# Editing an antibody Fv against a CGNR zinc finger protein

The target is a CGNR zinc finger domain-containing protein from an Actinomycetes bacterium.

Target sequence: MDFTHYSDEAVAIAVDLVNSRGSWTGLEYLPDSEAVIRFLGDHGLPAPRSVGKREIENVHTLRERLSAAFTAPDEKTSVNILNKLLDEVGTHPQLTDHDGGGWHLHYVPAGKAVSEQLTAVAAMGLASVIAEHGFRRIGICSADECRDVYIDMSRNKSRRYCDDSCSSRMNVAAYRSRRKQDSA

Starting Fv, numbered sequentially along each chain: VH: EVQLVESGGGLVKPGGSLRLSCAASGFTSDNYYDHWVRQAPGKGLEWVSSINSINGFTYYADSVKGRFTISRDNSGNSLFLQMNSLRVEDTAVYYCARMSKEYSGLLYPWKFDNWGQGTLVTVSS VL: QSVLTQTPSASGTPGQRVTISCSGSRSIIDTRYLYWFQQFPGAAPQLLIYRVNERASGVPARFSGSKSDTSASLAISGLRSEDEAHYYCAAKEKFSSSLVFGGGTKVTVL

Here is the predicted structure of the unmutated complex.
Amino acid sequence: MDFTHYSDEAVAIAVDLVNSRGSWTGLEYLPDSEAVIRFLGDHGLPAPRSVGKREIENVHTLRERLSAAFTAPDEKTSVNILNKLLDEVGTHPQLTDHDGGGWHLHYVPAGKAVSEQLTAVAAMGLASVIAEHGFRRIGICSADECRDVYIDMSRNKSRRYCDDSCSSRMNVAAYRSRRKQDSA
Amino acid sequence: EVQLVESGGGLVKPGGSLRLSCAASGFTSDNYYDHWVRQAPGKGLEWVSSINSINGFTYYADSVKGRFTISRDNSGNSLFLQMNSLRVEDTAVYYCARMSKEYSGLLYPWKFDNWGQGTLVTVSS
Amino acid sequence: QSVLTQTPSASGTPGQRVTISCSGSRSIIDTRYLYWFQQFPGAAPQLLIYRVNERASGVPARFSGSKSDTSASLAISGLRSEDEAHYYCAAKEKFSSSLVFGGGTKVTVL
């Protein structure tokens, strides 16, 4: 079975969901129904006509629990969080061949709520990273004032930043610090 | 091979209506946003409306909310913009554009490289 | 609604490097949803750069993109007469309803 295609999108959902609380900006990027529906659409997921306030709160709670899995001090702690999430939504595998490209596994929750669907997809995405690539692929941005998360797919596990913006910002700061020291 | 072609532009009086169409051909991705983007004469580009291919949800710029309606057919081969209560400031070339998710880079999904040639809408008394 | 602010014009002689800036908030200046377009008179916009610094198919290496926290830049090295056009930055906030364009920069080749 090839999990690479599925896990890439599921991983993107997990990363984007955690980072939807902008740790650098302090902004809430999923404040309302329209924002959650857009998040679902951006990831190619079906969405209801509207998302109720309680479901938005459930999505934010899921985000905090996923964040705990990303920031866990060790693999066992992260795995325990993920397994509890998957158990709570009743996640189960199903075979599908909707595009004629052959049978492949989907992991679906027992319920149809937005928060339950996101839980199943995001927790499976992160679980797949741990199982296929190892816990050390999970990263927290090293840039000052940023706590966004990322998955390090680099060959040498050398990634330190959540995106090029944080990398560029920290490289400029390091250059300026070296020039101050050298001028003394 | 891939192509977007707008039609339905023309001259209309303020308060009038027009319906724009955009024909899409040669596309293979199922995951995309279709956009209407307009450009008033001698001015820059302005986003008007979008629709998501998966869930069918629609989005509008504040300047057109309540007056314009974006829609598509089930095949994704036709995109429409129903423009009601037209104003002089709606005068522009209207482009349709498709923003498609790149399957090989799921964390970096959206190319924005497919644009039609535009159709002119003139709102004048 | 979010705003992208561009310098309105830039110029250079053939062979020079021209840099165009585009400013906005951190929430709209985002790696995944930042684009640059080239537009010639009477034509549709053409994608040059997506994801800050990735060139679209067929775009010459003399076009390059970069960003900081609140600003994005397009650089044209080895400026040529065919580069005379309007250039637009655009962004989709990853958690917002808006697709936003900058006001455009006219590049003139002297």

All structures and binding effects here are computed, not measured.

## Design 1

Problem. In the starting design, heavy L106 in CDR-H3 rests against target E9. Is the predicted effect of heavy L106I on affinity positive, negative, or null?

Solution. Null, so the starting design remains the current lead. The pose shifts, and isoleucine lies against target V11 and M153. These nonpolar partners look suitable, but bring no evident gain.

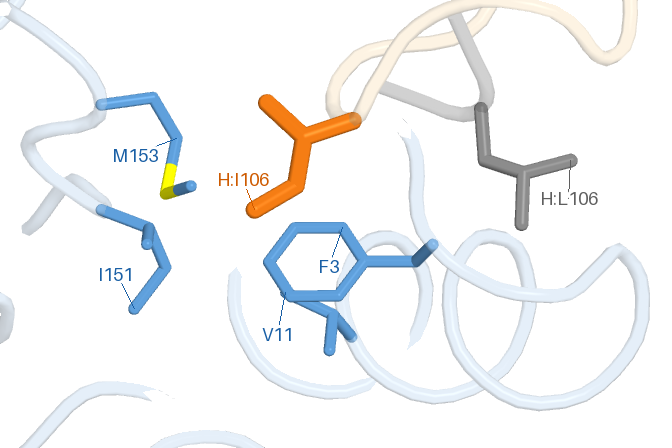
Heavy L106I near target V11, I151 and M153, with the old binder overlaid on the new pose (old side chain gray, new orange, target blue). Throughout, dashed lines are the polar contacts of just the one model drawn; the text goes by what most predictions agree on, which may be fewer bonds.

## Design 2

Problem. Light S98 in CDR-L3 has no stable contact with the target. Predict the outcome of light S98I on complex formation.

Solution. Complex formation is predicted to be favored, and this becomes the current lead. Isoleucine meets target R38, probably using the nonpolar stretch of the arginine side chain. The pose also shifts, letting heavy K101 hydrogen-bond to the target D42 backbone and heavy Y103 reach target H5.

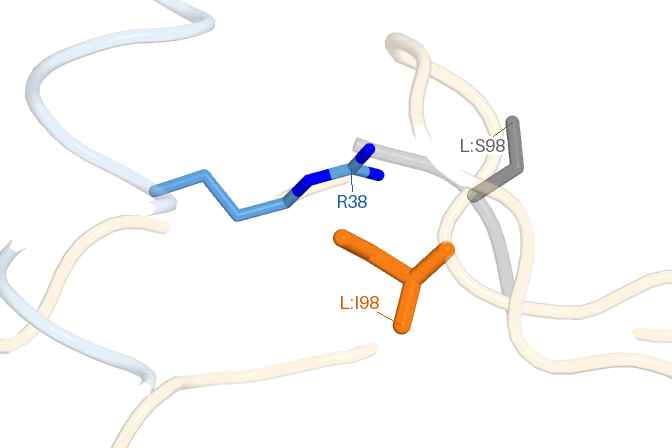
Light S98I beside target R38.

## Design 3

Problem. Heavy L106 now contacts target D8, V11 and I151, light I29 in CDR-L1 grazes target W24, and light K92 in CDR-L3 forms a salt bridge with target D42. Is binding predicted to be tighter or looser after heavy L106G, light I29L and light K92R?

Solution. Tighter, and all three edits enter the current lead. The glycine backbone hydrogen-bonds to target D8, while leucine only brushes target W24 and S165. Arginine keeps the salt bridge and leans on target R38 despite their shared charge. The new contacts may help, but no single edit can be credited.

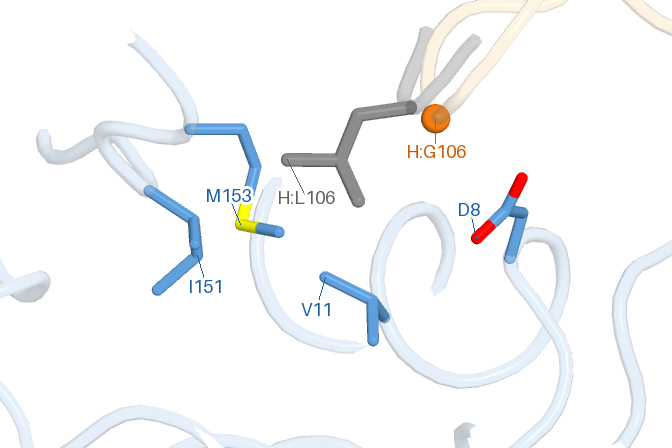
Heavy L106G with target D8, V11, I151 and M153.

## Design 4

Problem. The backbone of light S97 in CDR-L3 hydrogen-bonds to target R38. After light S97L, is the binder expected to bind more or less avidly?

Solution. Less avidly, it seems, and the edit is dropped. Leucine finds no lasting partner, and the hydrogen bond disappears. A larger side chain may disturb how the loop presents its backbone to target R38.

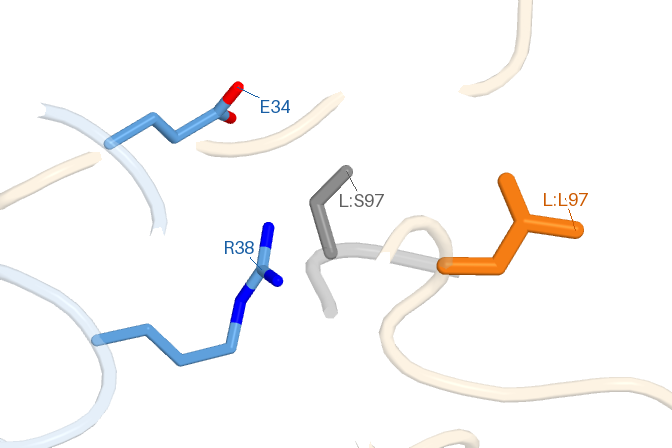
Light S97L near target E34 and R38.

## Design 5

Problem. Heavy P109 in CDR-H3 makes no persistent target contact. Is the modelled effect of heavy P109I on affinity positive, negative, or null?

Solution. Positive, making this the current lead. Isoleucine has no steady partner either, so direct contacts do not explain the gain. Removing proline's constraint may let the loops settle differently: light D30 reaches target Y29, light R32 meets target D163, and the light E93 backbone bonds to target R38.

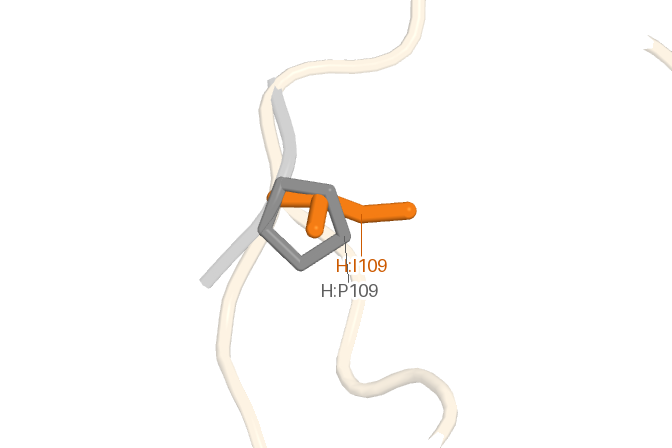
Heavy P109I, with no target residue close enough to draw.

## Design 6

Problem. Heavy N55 in CDR-H2 hydrogen-bonds to the backbone of target I37. Predict the outcome of heavy N55R on complex formation.

Solution. Complex formation is predicted to be disfavored, so asparagine stays. Arginine instead bonds to the target L45 backbone and touches target P46. The pose shifts, and heavy K101 loses its bond to target D42. Asparagine's short polar reach probably fits this spot better.

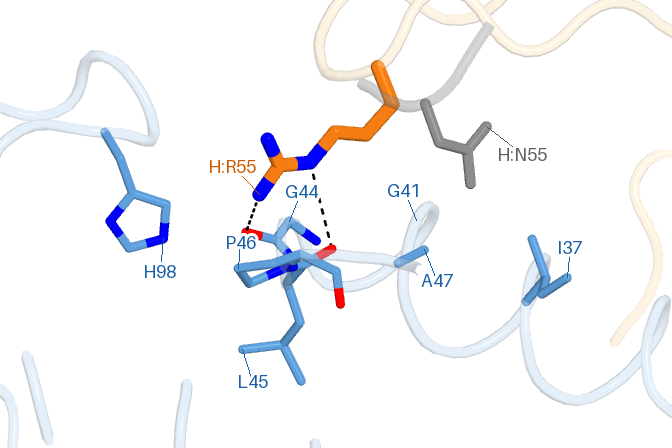
Heavy N55R near target I37, L45 and P46.

## Design 7

Problem. Light R92 pairs with target D42 but sits near the like charge of target R38. Is modelled binding tighter or looser after light R92E?

Solution. Looser, and arginine is kept. Glutamate reverses the arrangement, forming a salt bridge with target R38 while facing the negative target D42. Pairing with D42, as both lysine and arginine do, appears to be the more valuable option.

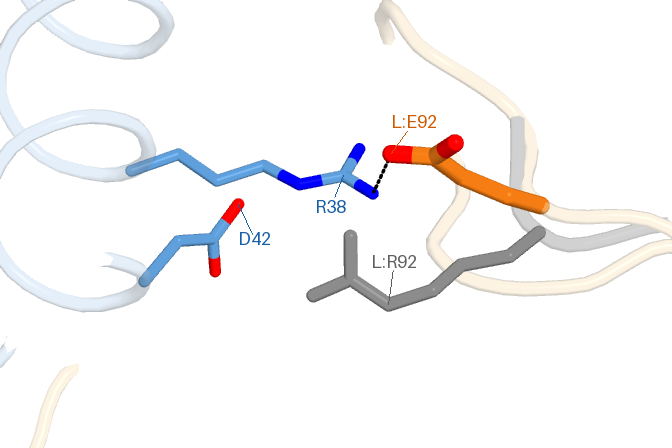
Light R92E with target R38 and D42.

## Design 8

Problem. Light S27 in CDR-L1 skims target T25, L27 and Y29. After light S27M, is the binder predicted to bind more or less avidly?

Solution. Less avidly, so the current lead stands. Methionine settles against target L27, but light D30 loses its packing with target Y29, and heavy Y103 leaves target H5. The added bulk may cost more elsewhere than it gains locally.

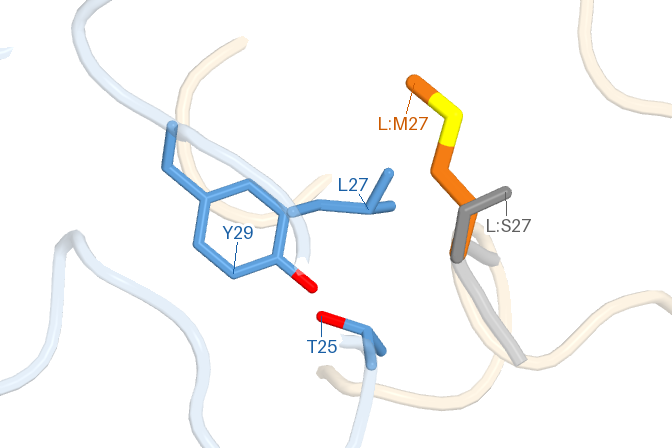
Light S27M near target T25, L27 and Y29.

## Design 9

Problem. Heavy Y108 in CDR-H3 lies against target H5, D8 and E9. Is the computed effect of heavy Y108R on affinity positive, negative, or null?

Solution. Negative, and tyrosine remains. Arginine moves to hydrogen-bond with target H43 and the target D42 backbone, while heavy K101 loses its own bond to that backbone. The aromatic ring's coverage of its original patch seems worth more than these new bonds.

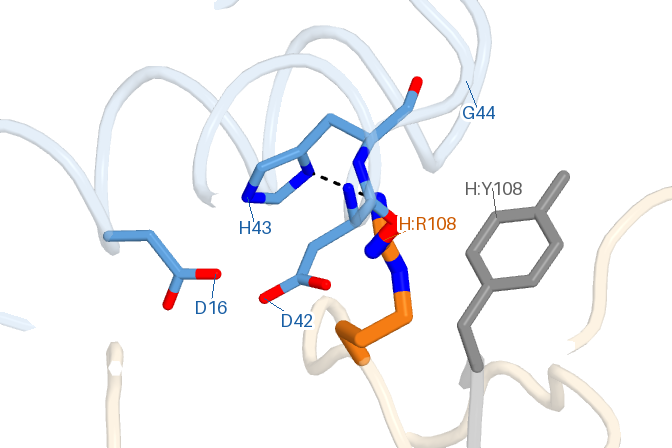
Heavy Y108R near target D42 and H43, with the old binder overlaid on the new pose.

## Design 10

Problem. In CDR-H1, heavy D30 grazes target M1 and H98, and heavy Y33 hydrogen-bonds to target D42. Light V52 in CDR-L2 brushes target S165 and S168. Predict the combined outcome of heavy D30F, heavy Y33K and light V52Q on complex formation.

Solution. Complex formation is predicted to be strongly disfavored, and none is kept. Lysine forms a salt bridge with target D42, but phenylalanine has no stable partner and glutamine makes only glancing contact. The pose shifts, breaking the backbone bonds of target I37 and D42 with heavy N55 and K101. That disruption may explain the loss, though the responsible edit is unknown.

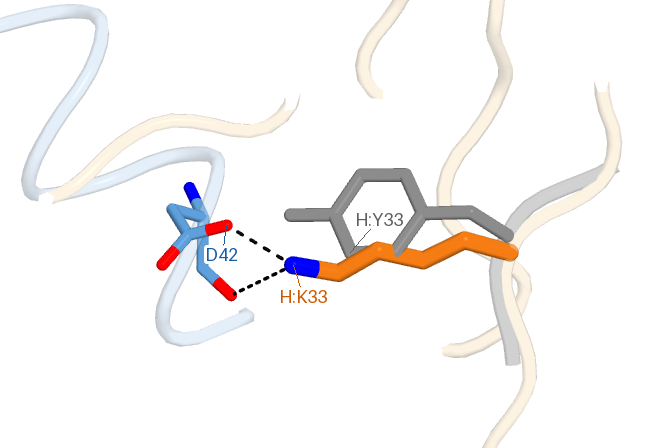
Heavy Y33K beside target D42, with the old binder overlaid on the new pose.

## Design 11

Problem. In CDR-H2, heavy N52 skims target G41 and D42, and heavy F57 contacts target I37 and R49. Heavy Y103 in CDR-H3 touches target H5 and hydrogen-bonds to target D8. Is predicted binding tighter or looser after heavy N52I, F57L and Y103I?

Solution. Looser, so all three are discarded. Heavy I52 meets target G41, heavy L57 keeps only target I37, and heavy I103 touches target D8 and E9 without a hydrogen bond. Lost aromatic surface and polarity could both contribute, but the effects cannot be separated.

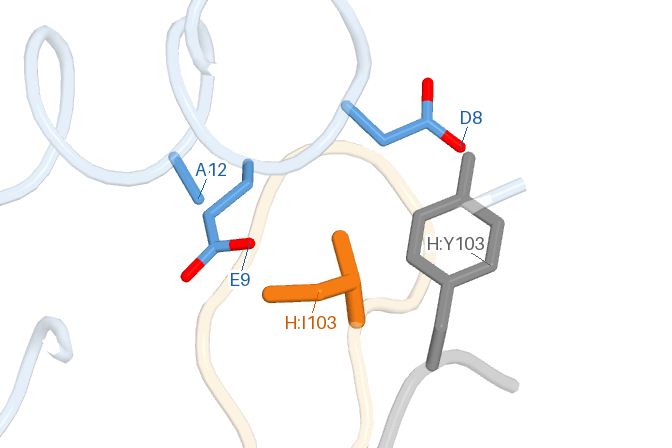
Heavy Y103I near target D8, E9 and A12, with the old binder overlaid on the new pose.

## Design 12

Problem. Heavy Y59 in CDR-H2 rests on target E34. After heavy Y59K, is the binder expected to bind more or less avidly?

Solution. Apparently neither; predicted binding looks unchanged, and the current lead stands. Lysine keeps the contact and adds a salt bridge with target E34. Heavy Y103 meanwhile loses its target H5 contact and D8 hydrogen bond, which may offset any benefit.

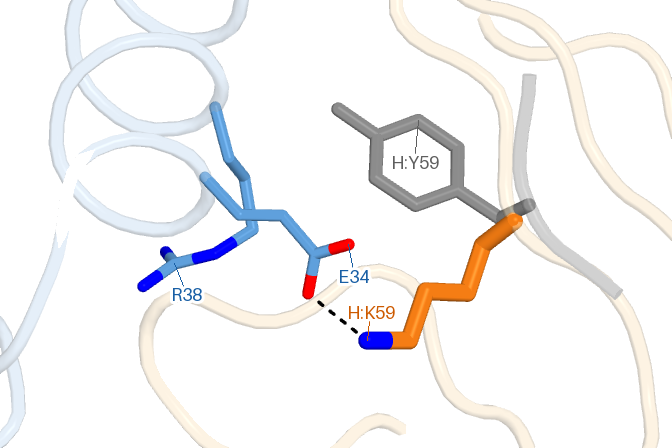
Heavy Y59K near target E34 and R38.

## Design 13

Problem. Heavy Y103 sits against target H5 and D8, hydrogen-bonding to the latter. Is the predicted effect of heavy Y103H on affinity positive, negative, or null?

Solution. Null, and the edit is not adopted. Histidine contacts and hydrogen-bonds to target E9 instead. Either polar ring seems able to find an acidic partner here, which the isoleucine side chain of design 11 cannot bond to.

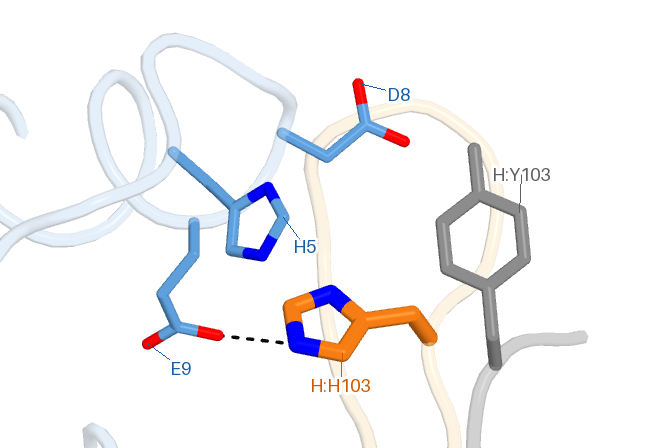
Heavy Y103H with target H5, D8 and E9.

## Design 14

Problem. In CDR-L3, light F95 contacts target L27 and Y29. The backbones of light F95 and S97 bond to target R38, which light I98 also touches. Predict the outcome of light F95L, S97N and I98K on complex formation.

Solution. Complex formation is predicted to be disfavored, leaving the current lead in place. Leucine preserves phenylalanine's contacts, asparagine touches target R38 without the backbone bond, and lysine has no lasting partner. A weaker hold on R38 would agree with designs 2 and 4, although no edit is isolated here.

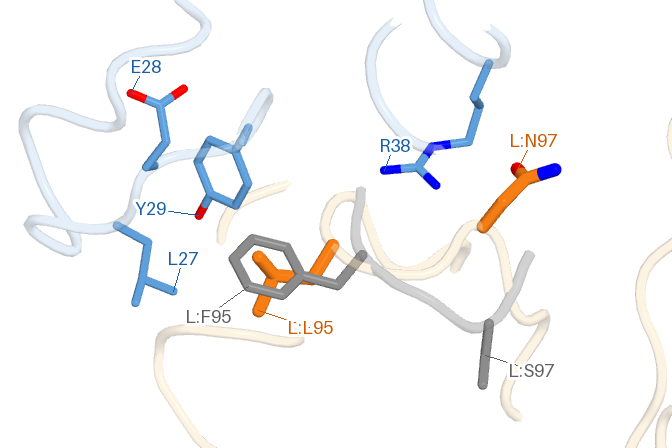
Light F95L and S97N near target L27, Y29 and R38.

## Design 15

Problem. Heavy N52 makes only faint contact with target G41 and D42. Is computed binding tighter or looser after heavy N52Y?

Solution. Looser, so asparagine stays. Tyrosine presses against both residues, but the pose shifts and heavy N55 loses its bond to target I37. There may be little room for bulk here, consistent with design 11, which includes isoleucine at this position.

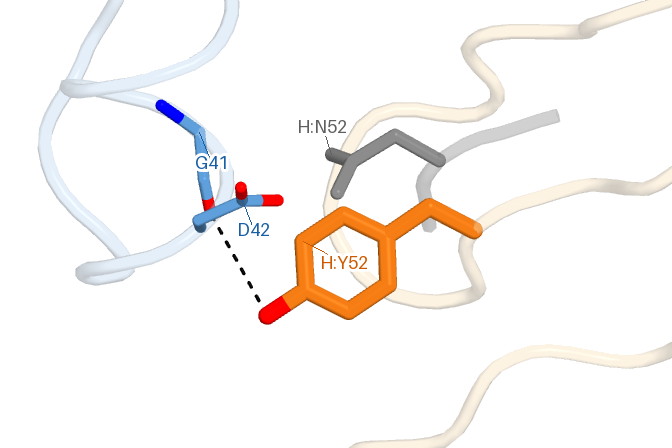
Heavy N52Y beside target G41 and D42.

## Design 16

Problem. Heavy N55 bonds to the target I37 backbone. Heavy K101 in CDR-H3 pairs with target E9 and bonds to the target D42 backbone. Light D30 in CDR-L1 touches target W24 and T25 and hydrogen-bonds to target Y29, near the like-charged target D148. After heavy N55A, heavy K101R and light D30L, is the binder predicted to bind more or less avidly?

Solution. Far less avidly, and the edits are rejected. Alanine has no steady contact, arginine keeps the backbone bond but loses the salt bridge, and leucine retains only target W24 and T25. Losing these polar links together probably explains the drop, with each edit's share unknown.

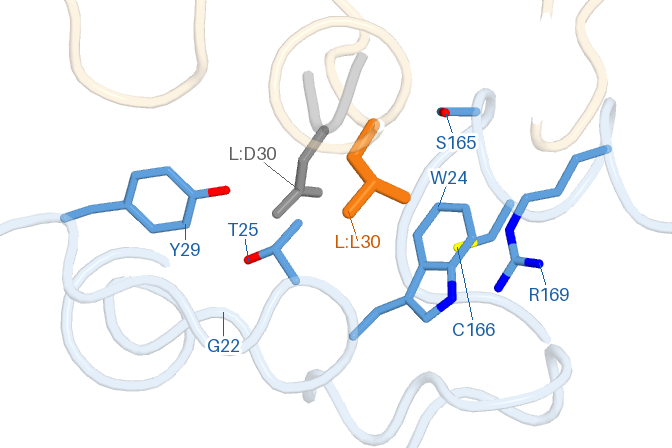
Light D30L near target W24, T25 and Y29.

## What this target wants from a binder

Design 5 is the overall best, with far better predicted binding than the start and a confidently modelled interface. It carries heavy L106G and P109I with light I29L, K92R and S98I.

Final sequence: VH: EVQLVESGGGLVKPGGSLRLSCAASGFTSDNYYDHWVRQAPGKGLEWVSSINSINGFTYYADSVKGRFTISRDNSGNSLFLQMNSLRVEDTAVYYCARMSKEYSGGLYIWKFDNWGQGTLVTVSS VL: QSVLTQTPSASGTPGQRVTISCSGSRSILDTRYLYWFQQFPGAAPQLLIYRVNERASGVPARFSGSKSDTSASLAISGLRSEDEAHYYCAAREKFSSILVFGGGTKVTVL

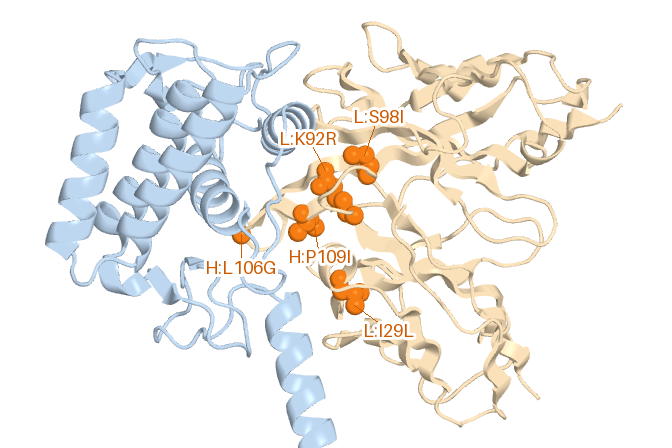
The final complex, with the target pale blue, the binder pale orange and side chains that differ from the start as orange spheres.

The predictions favor a hold on the target helix bearing R38 and D42. Target R38 takes backbone hydrogen bonds from light E93, F95 and S97, plus nonpolar contact from light I98. Target D42 suits a positive side chain at light 92 and a hydrogen bond from heavy Y33. Short, polar heavy N55 suits the target I37 backbone.

Around target H5, D8 and E9, the models favor tyrosine at heavy 108, tolerate tyrosine or histidine at heavy 103, and retain lysine at heavy 101. Isoleucine beats proline at heavy 109, apparently indirectly. Light R26, D30 and F95 cover the target loop bearing W24 and Y29, while light R51 and D69 pair with target D164 and R169, though these contacts are not tested singly.

The predictions argue against an acid at light 92, arginine at heavy 55 or 108, and added bulk at heavy 52, light 27 or light 97. A new contact or salt bridge often fails to improve modelled binding when established contacts are lost alongside it.